Side-chain replacements in a nanobody directed at archaeal SRP54

The surface covered by this nanobody was formed mainly by helices of the archaeal signal recognition particle 54 kDa protein (SRP54), and mixed methionine and leucine with polar and charged residues. The structures were computed and the effect of each replacement was inferred from them, so nothing was measured.

Target sequence: MVKDDQLEQQEERMERWRYVIQSMTKEEKADPDIINASRVKRIARGSGWPEHEVKELLKAYKNSKTMMKASKGRQLQGMLRKMGL

Starting nanobody: QVQLQESGGGLVQAGGSLRLSCAASGSISLGGLSGWYRQAPGKEREFVAAIDYRGDIAYADSVKGRFTISRDNAKNTVYLQMNSLKPEDTAVYYCAVLSLRKPPDLYWGQGTQVTVSS

Computed backbone of the complex, before any changes:
């Protein structure tokens, strides 16, 4: 019961994150550290989601990049992409 | 407050087995991505295994067929069963959890030493 609610919430969050990522530039996707407050506002406007959702994605996105640094090849890349990252 | 607690490391002879555990406490959810990394002396930290919220699993090539990751959601714990251990597996093993819930964050355990003697 609790796990079903958690899975549904995850799937809804991943959909929001897909829109946020689609609103990021190629440079922002490659190097999210360049995303300042002004860029957060633009991304929020373009994605249709509030700034706090953009900030949550950016934190998760940056953390996924950290996990990827320790990976040789693409073992995690597909898994993270399926999570919306 | 929020913490990953690793256990199960130690000294074992080559060919032996160990089982690592990582118990997540507090509000950490294993509903994102959970995994194991390791760092040998003089080397960079490297990926070992991960399991995501769907149950999909990935392994580093160097451990495929010997290591098995699993998760017990009721105990909020992830495991790494390590069989056919080699001296090259000697490292500090770290649990990592990428939580996608509030707060979304990347958590690391303190590490547990695994030493495989020849």
């Amino acid at each position: 019961m609790v796990k079903d609610d958690q899975l549904e919430q995850q799937e809804e969050r991943m959909e929001r994150w897909r829109y946020v990522i689609q609103s990021m530039t190629k440079e922002e996707k490659a190097d999210p550290d360049i995303i300042n407050a002004s860029r957060v506002k633009r991304i929020a406007r373009g994605s249709g989601w509030p700034e706090h959702e953009v900030k949550e994605l950016l934190k998760a996105y940056k953390n996924s990049k950290t996990m990827m640094k320790a990976s040789k090849g693409r073992q995690l890349q597909g898994m993270l992409r399926k999570m919306g990252l | 407050q929020v913490q990953l607690q690793e256990s199960g490391g130690g000294l074992v002879q080559a060919g032996g087995s160990l089982r690592l555990s990582c118990a997540a406490s507090g509000s950490i959810s294993l509903g994102g991505l959970s995994g194991w990394y390791r760092q040998a002396p003089g080397k960079e930290r490297e990926f070992v295994a991960a399991i995501d919220y769907r149950g999909d699993i990935a392994y580093a090539d160097s451990v495929k067929g010997r290591f098995t990751i699993s998760r017990d959601n009721a105990k909020n714990t992830v495991y790494l069963q390590m069989n056919s251990l080699k001296p090259e597996d000697t490292a500090v093993y770290y649990c990592a959890v990428l939580s996608l819930r509030k707060p979304p964050d990347l958590y690391w355990g303190q590490g547990t030493q695994v030493t495989v003697s020849s």

Residues were numbered sequentially along each chain rather than by an antibody convention. Each mutant was made from, and compared with, the best design so far, called the parent.

The first mutant carried Y53->S in CDR2, where the tyrosine had rested against target L7, M14 and M83. Once this replacement was made, the predicted interaction was severely undermined, and the parent was kept. The mutant could not be placed reliably on the target, which suggested that serine was too small to cover this nonpolar patch.

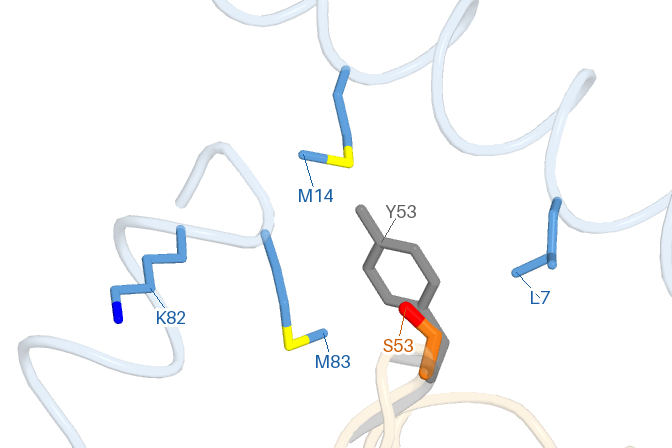
Y53->S laid onto the parent's pose near target L7, M14 and M83, with the old side chain gray, the new one orange and target residues blue. Throughout, dashed lines are the polar contacts of just the one model drawn; the description keeps to bonds found in a majority of the models.

Y53->F removed only the hydroxyl from the same tyrosine. Once it was introduced, the modelled interaction persisted essentially unaltered, and tyrosine stayed. Phenylalanine still met target L7 and M83, so the ring appeared to matter more than its hydroxyl.

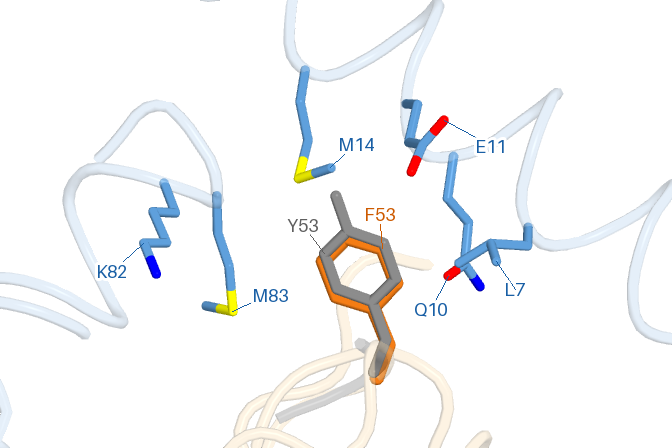
Y53->F beside target L7, M14 and M83.

G31->L added a side chain in CDR1, where the glycine backbone had hydrogen-bonded to target Q10. All told, the mutant was predicted to bind much as before and was not retained. Leucine lay against Q10 instead, apparently an even trade of a hydrogen bond for packing.

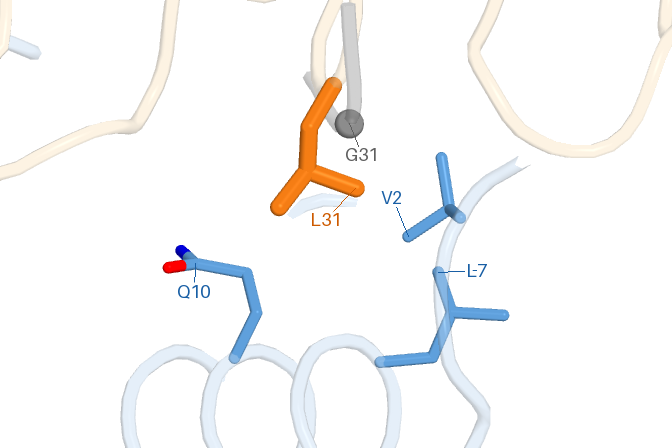
G31->L with target V2, L7 and Q10.

A96->R and L106->I were combined in CDR3, where the alanine had grazed target M67 and the leucine had covered target N63, T66 and M67. Judged against the parent, the pair conferred greatly diminished predicted binding and was dropped. No dependable arrangement of the complex emerged. A long, charged arginine may have been hard to fit beside M67, although neither replacement was tested alone.

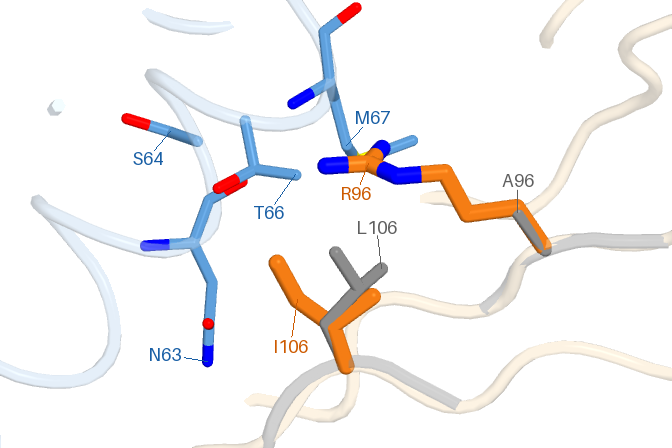
A96->R and L106->I laid onto the parent's pose near target N63, T66 and M67.

D52->L replaced a CDR2 aspartate that had leaned on target M79. Under this replacement, computed binding was practically unaffected, and the parent stood. Leucine reached target K82 and M83, and binder R54 gained a salt bridge to target E11, but R54 lost its hydrogen bond to K82 and binder Y53 left M83. The gains and losses presumably cancelled.

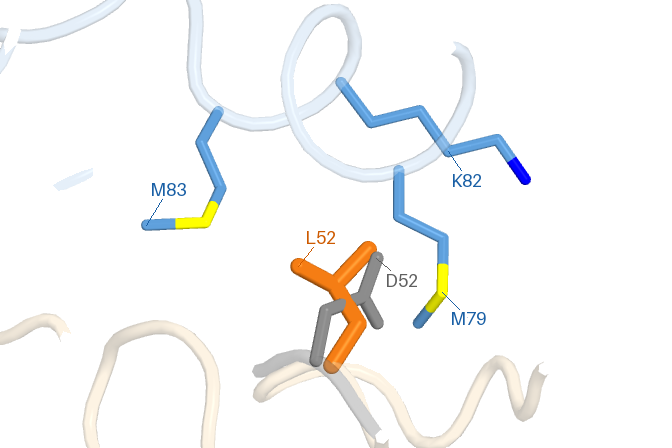
D52->L with target M79, K82 and M83.

P104->A removed a CDR3 proline that had sat against target E56. With alanine in place, the target was expected to be held more tightly, and this mutant became the parent. The alanine hydrogen-bonded to E56 through its backbone and contacted target A60, while binder K102 gained a hydrogen bond to target H52. Proline restricts the backbone and lacks an amide hydrogen, so removing it probably let the loop make a bond previously denied to it.

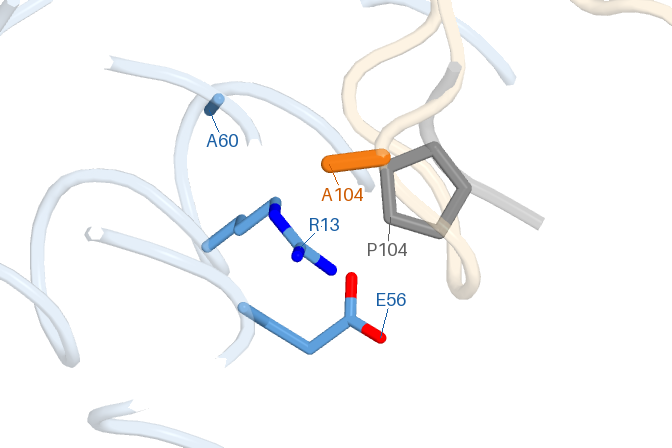
P104->A with target R13, E56 and A60.

The next mutant combined Y53->F, I57->T, L98->R and R101->S. The tyrosine had contacted target L7, Q10 and M83, and the leucine target M67. The isoleucine had only skimmed target M79, and the arginine the helix around target Q10. Once these replacements were made, the predicted interaction was undermined, and none was kept. The nanobody docked differently, with its F53 on target R13, E56 and A60 and its R98 forming a salt bridge with target E11. Since Y53->F had earlier been neutral, the charge introduced beside M67 was a plausible, though unproven, cause.

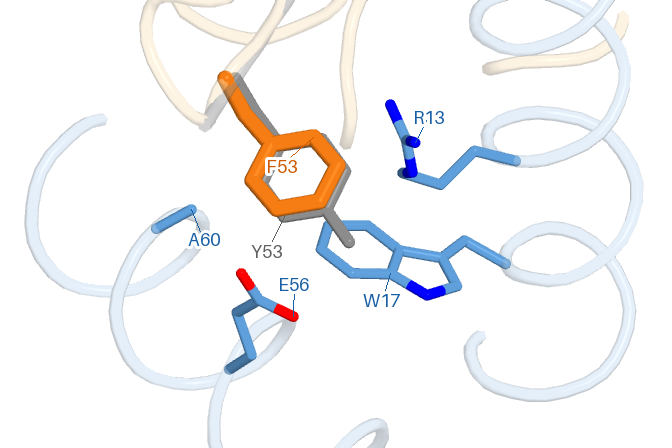
Y53->F with the parent laid onto the new pose, near target R13, W17, E56 and A60.

Y53->H, A58->V, R101->S and K102->P were then made together. The tyrosine and arginine had the contacts just described, the alanine had brushed target Q75 and M79, and the lysine had made a hydrogen bond to target H52 and a salt bridge to target E53. Once the set was introduced, the modelled interaction strengthened, and all four were carried forward. Histidine hydrogen-bonded to target E11 and met target M14, while binder R54 gained a salt bridge to E11. Valine packed against Q75 and M79, proline lay on target R13 and E56, and serine scarcely reached R13. Better polar pairing and fuller packing may both have helped, but the credit could not be divided.

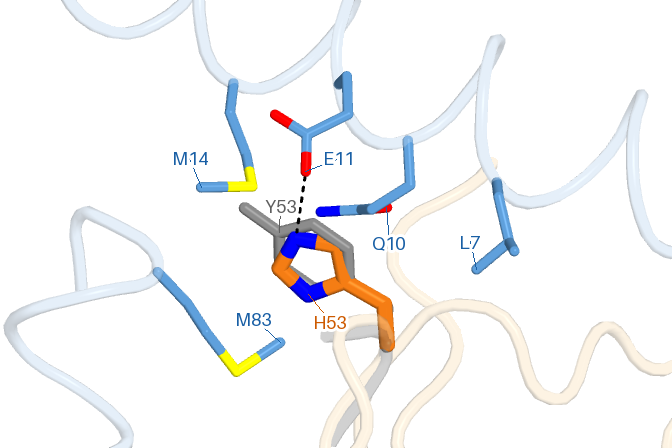
Y53->H with target L7, E11, M14 and M83.

S29->R, G31->A, L33->R and L100->V altered CDR1 and CDR3. The serine and glycine had lightly touched target Q6 and Q10, respectively. Binder L33 had nestled among target M67, M79 and M83, and binder L100 had contacted target W17 and M83 while its backbone bonded to target R13. All told, this mutant was predicted to bind far more weakly and was discarded. Its position on the target was uncertain. Forcing a charge among methionines seemed the likeliest fault, though the shorter valine could also have cost packing.

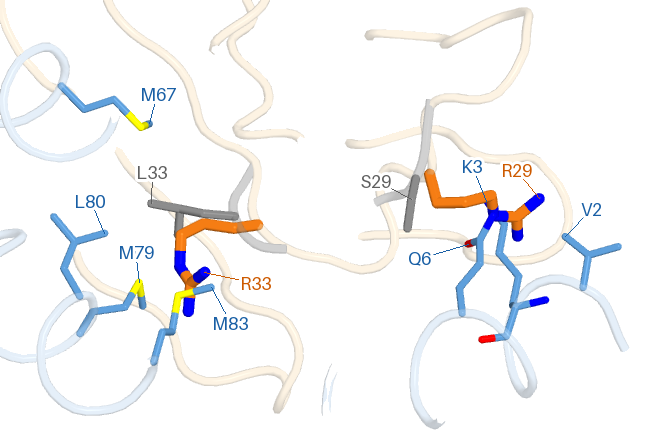
L33->R and S29->R laid onto the parent's pose near target Q6, M67, M79 and M83.

G31->H returned to the glycine at the edge of target Q10. Judged against the parent, it conferred diminished computed binding, so glycine remained. Histidine reached target V2, and the framework's backbone hydrogen bond from R45 to target S71 gave way to one from F47 to target A70. Leucine had been tolerated here in an earlier parent, so size alone did not explain the loss.

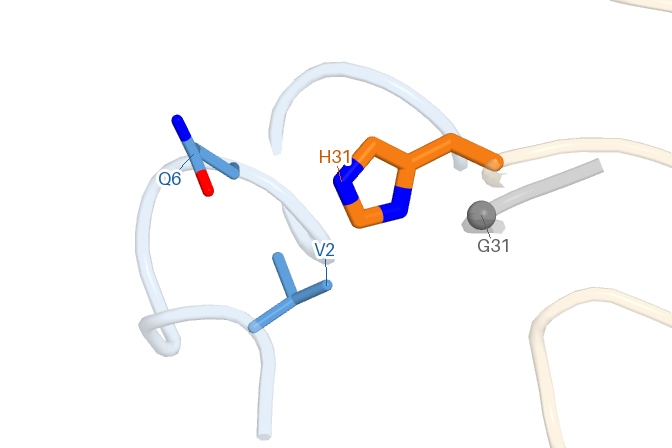
G31->H with target V2 and Q6.

G32->L and P103->G changed a CDR1 glycine that had hardly reached target M83 and a CDR3 proline that had grazed target E56 and K59. Under these replacements, predicted binding was better, and the mutant became the parent. Leucine settled against target M14 and M83, taking over the latter from binder L33, while the new glycine made only glancing contact. Leucine suits flexible, nonpolar methionines and probably filled space between them, although a freer CDR3 might also have contributed.

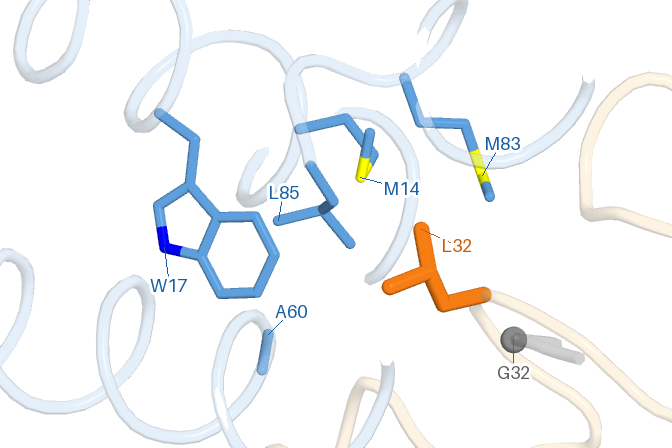
G32->L with target M14, W17 and M83.

Y59->S and G103->L affected marginal contacts, those of the tyrosine with target Q75 and the glycine with target R13, E56 and K59. Were they adopted, the target was expected to be held far more weakly, so the parent was kept. Both new residues stayed peripheral, but binder H53 lost target M83 and binder L98 lost target S64. These small changes did not account for so large an effect.

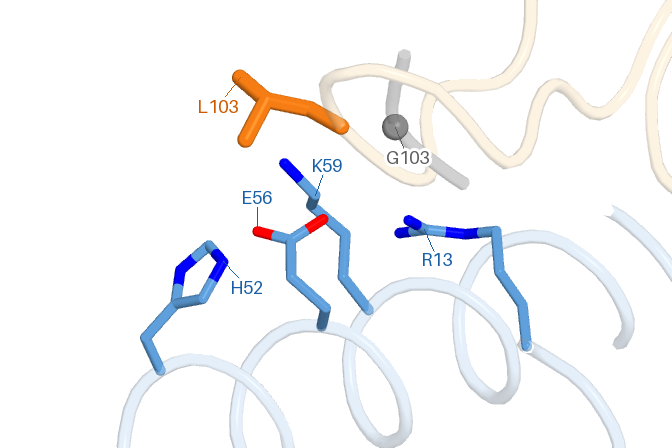
G103->L with target R13, H52, E56 and K59.

D56->G and L98->R replaced an aspartate at the fringe of target M79 and a leucine lying across target N63, S64 and M67. Once they were made, the computed interaction was badly undermined, and both were rejected. No trustworthy pose was found. Arginine at binder position 98 had again accompanied a loss, which suggested a need for a compact nonpolar residue there, though it was never tested alone.

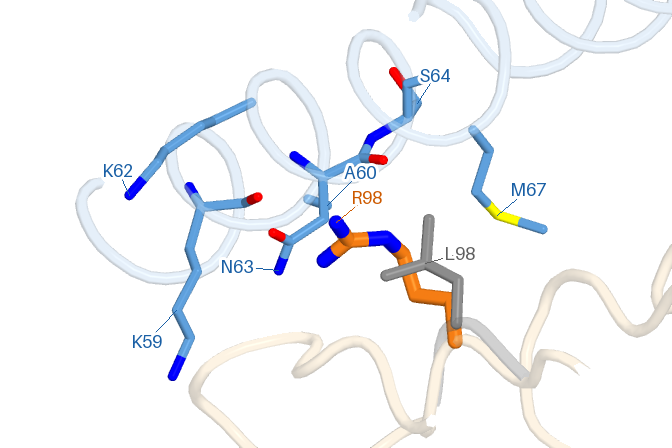
L98->R laid onto the parent's pose near target N63, S64 and M67.

D52->S shortened the aspartate that now contacted target M79 and M83. Once it was introduced, the predicted interaction strengthened, giving a new parent. Serine kept M79, and framework residues R45 and F47 of the binder gained backbone-to-backbone hydrogen bonds with target S71. Leucine had also removed the charge, without benefit in the starting design, so the small size of serine may have been what let the framework settle against the target loop.

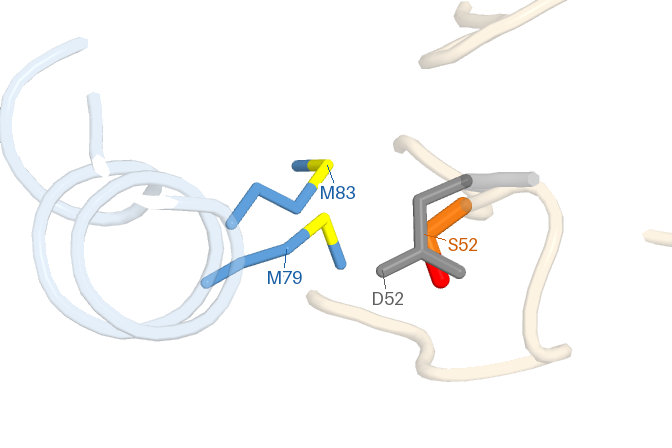
D52->S with target M79 and M83.

D56->E and I57->K changed CDR2 neighbours that had both skimmed target M79, the aspartate also approaching target K82. All told, the mutant was modelled as binding about equally well and was not taken forward. Glutamate packed against M79 and formed a salt bridge with K82, while lysine remained marginal. Exposed ion pairs compete with water, which may explain why this one brought no clear gain.

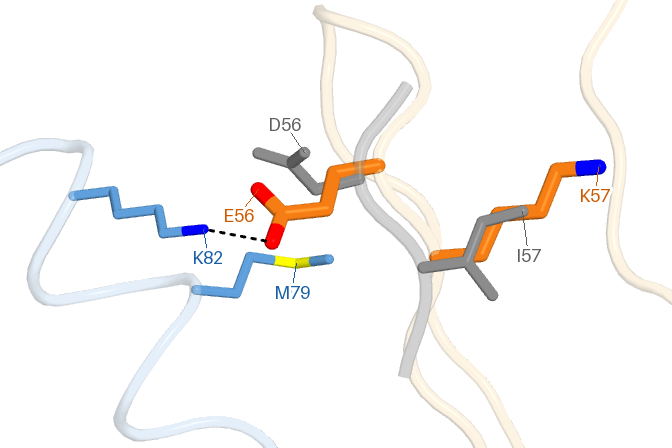
D56->E and I57->K with target M79 and K82.

S29->T and I57->T replaced residues in faint contact with target Q10 and M79, respectively. Judged against the parent, they conferred diminished predicted binding and were set aside. Binder T29 met target Q6, but the framework exchanged its backbone bonds to target S71 for a bond to target A70. That slippage, reminiscent of G31->H, may have outweighed the added packing.

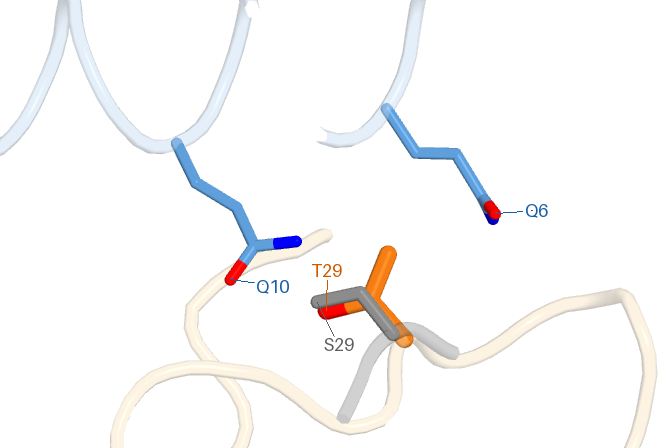
S29->T with target Q6 and Q10.

I28->A and S29->D altered CDR1 residues that had just reached target Q6 and Q10, respectively. Under this pair, computed binding was worse, and the parent stood. Alanine made no lasting contact and aspartate only brushed Q6. Binder E46 lost its salt bridge to target K72 and binder L98 left target S64, so the cost was possibly indirect.

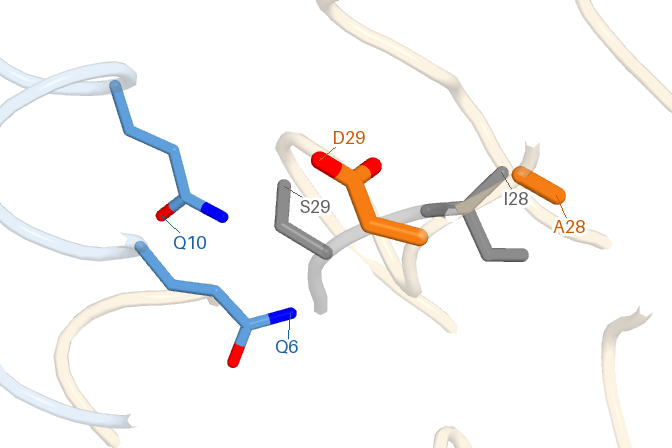
I28->A and S29->D with target Q6 and Q10.

P102->E replaced the CDR3 proline whose backbone had hydrogen-bonded to target R13. Were it adopted, the target was expected to be held much more weakly, and proline was retained. Glutamate found no stable partner, and binder A104, S52 and Y59 lost their contacts with target W17, M79 and Q75, respectively. The proline ring had probably held the loop in a shape that suited the target.

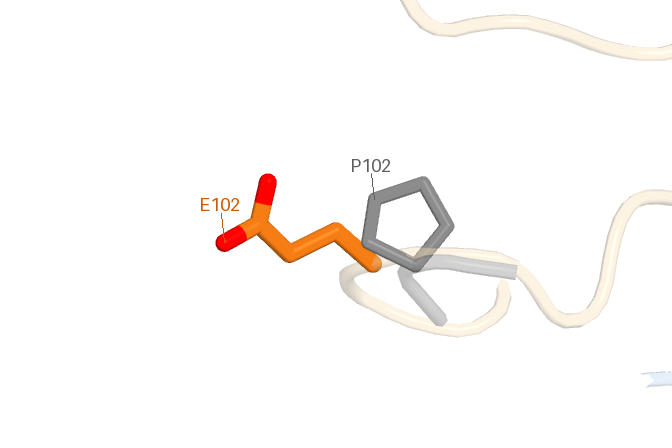
Close-up of P102->E, with no target residue near enough to be drawn.

S29->G, R54->T, Y59->T and L106->I spanned all three CDRs. The serine had grazed target Q10, the arginine had lacked a consistent partner, the tyrosine backbone had bonded to target Q75, and the leucine had covered target N63, T66 and M67. Once these replacements were made, the predicted interaction was undermined, and the parent was kept. Isoleucine preserved the leucine's contacts and binder T54 met target K82, but binder T59 disengaged. The pose shifted and framework contacts with target A70 and S71 were lost, a likely cost that could not be traced to any one replacement.

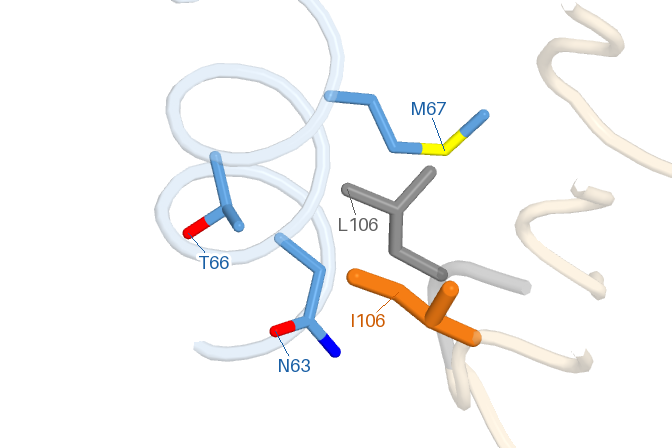
L106->I with target N63, T66 and M67.

The best design overall was therefore the parent established by D52->S, which also carried G32->L, Y53->H, A58->V, R101->S, K102->P, P103->G and P104->A. Its interface was modelled with confidence, and its predicted binding was far better than that of the starting nanobody.

Final sequence: QVQLQESGGGLVQAGGSLRLSCAASGSISLGLLSGWYRQAPGKEREFVAAISHRGDIVYADSVKGRFTISRDNAKNTVYLQMNSLKPEDTAVYYCAVLSLSPGADLYWGQGTQVTVSS

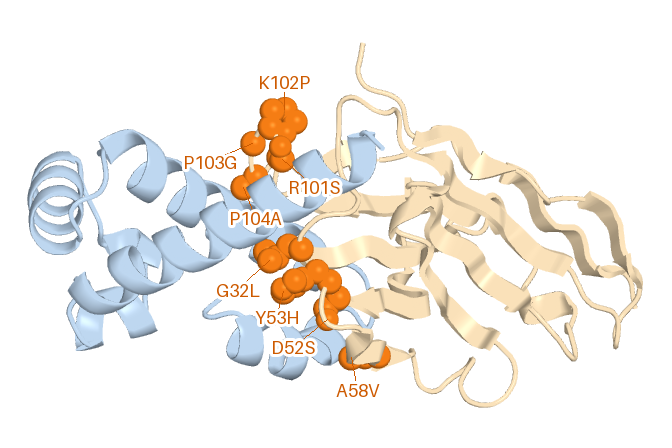
The whole final complex, with the target pale blue, the binder pale orange and side chains that differ from the start as orange spheres.

Taken together, the predictions favored nonpolar side chains over the target's methionine-rich surface. Binder L32, L33, V58, L98, L100 and L106 between them covered target M14, W17, M67, M79 and M83, assisted by framework Y37. Binder position 52 did best with a small serine. At position 53, tyrosine, phenylalanine and histidine were each accommodated whereas serine was not, although the histidine was not among the final design's main contacts. Around this core, the predictions favored backbone hydrogen bonds, from binder P102 to target R13, from binder A104 to target E56 and N63, and from binder R45 and F47 to target S71. Proline thus suited position 102, while alanine served better at 104.

The predictions disfavored glutamate at binder position 102, histidine at 31, and every combination that put arginine at 33, 96 or 98, close to target M67. Combinations that altered binder S29 or Y59 also fared worse, though neither position was isolated, and a salt bridge added at target K82 brought no evident benefit.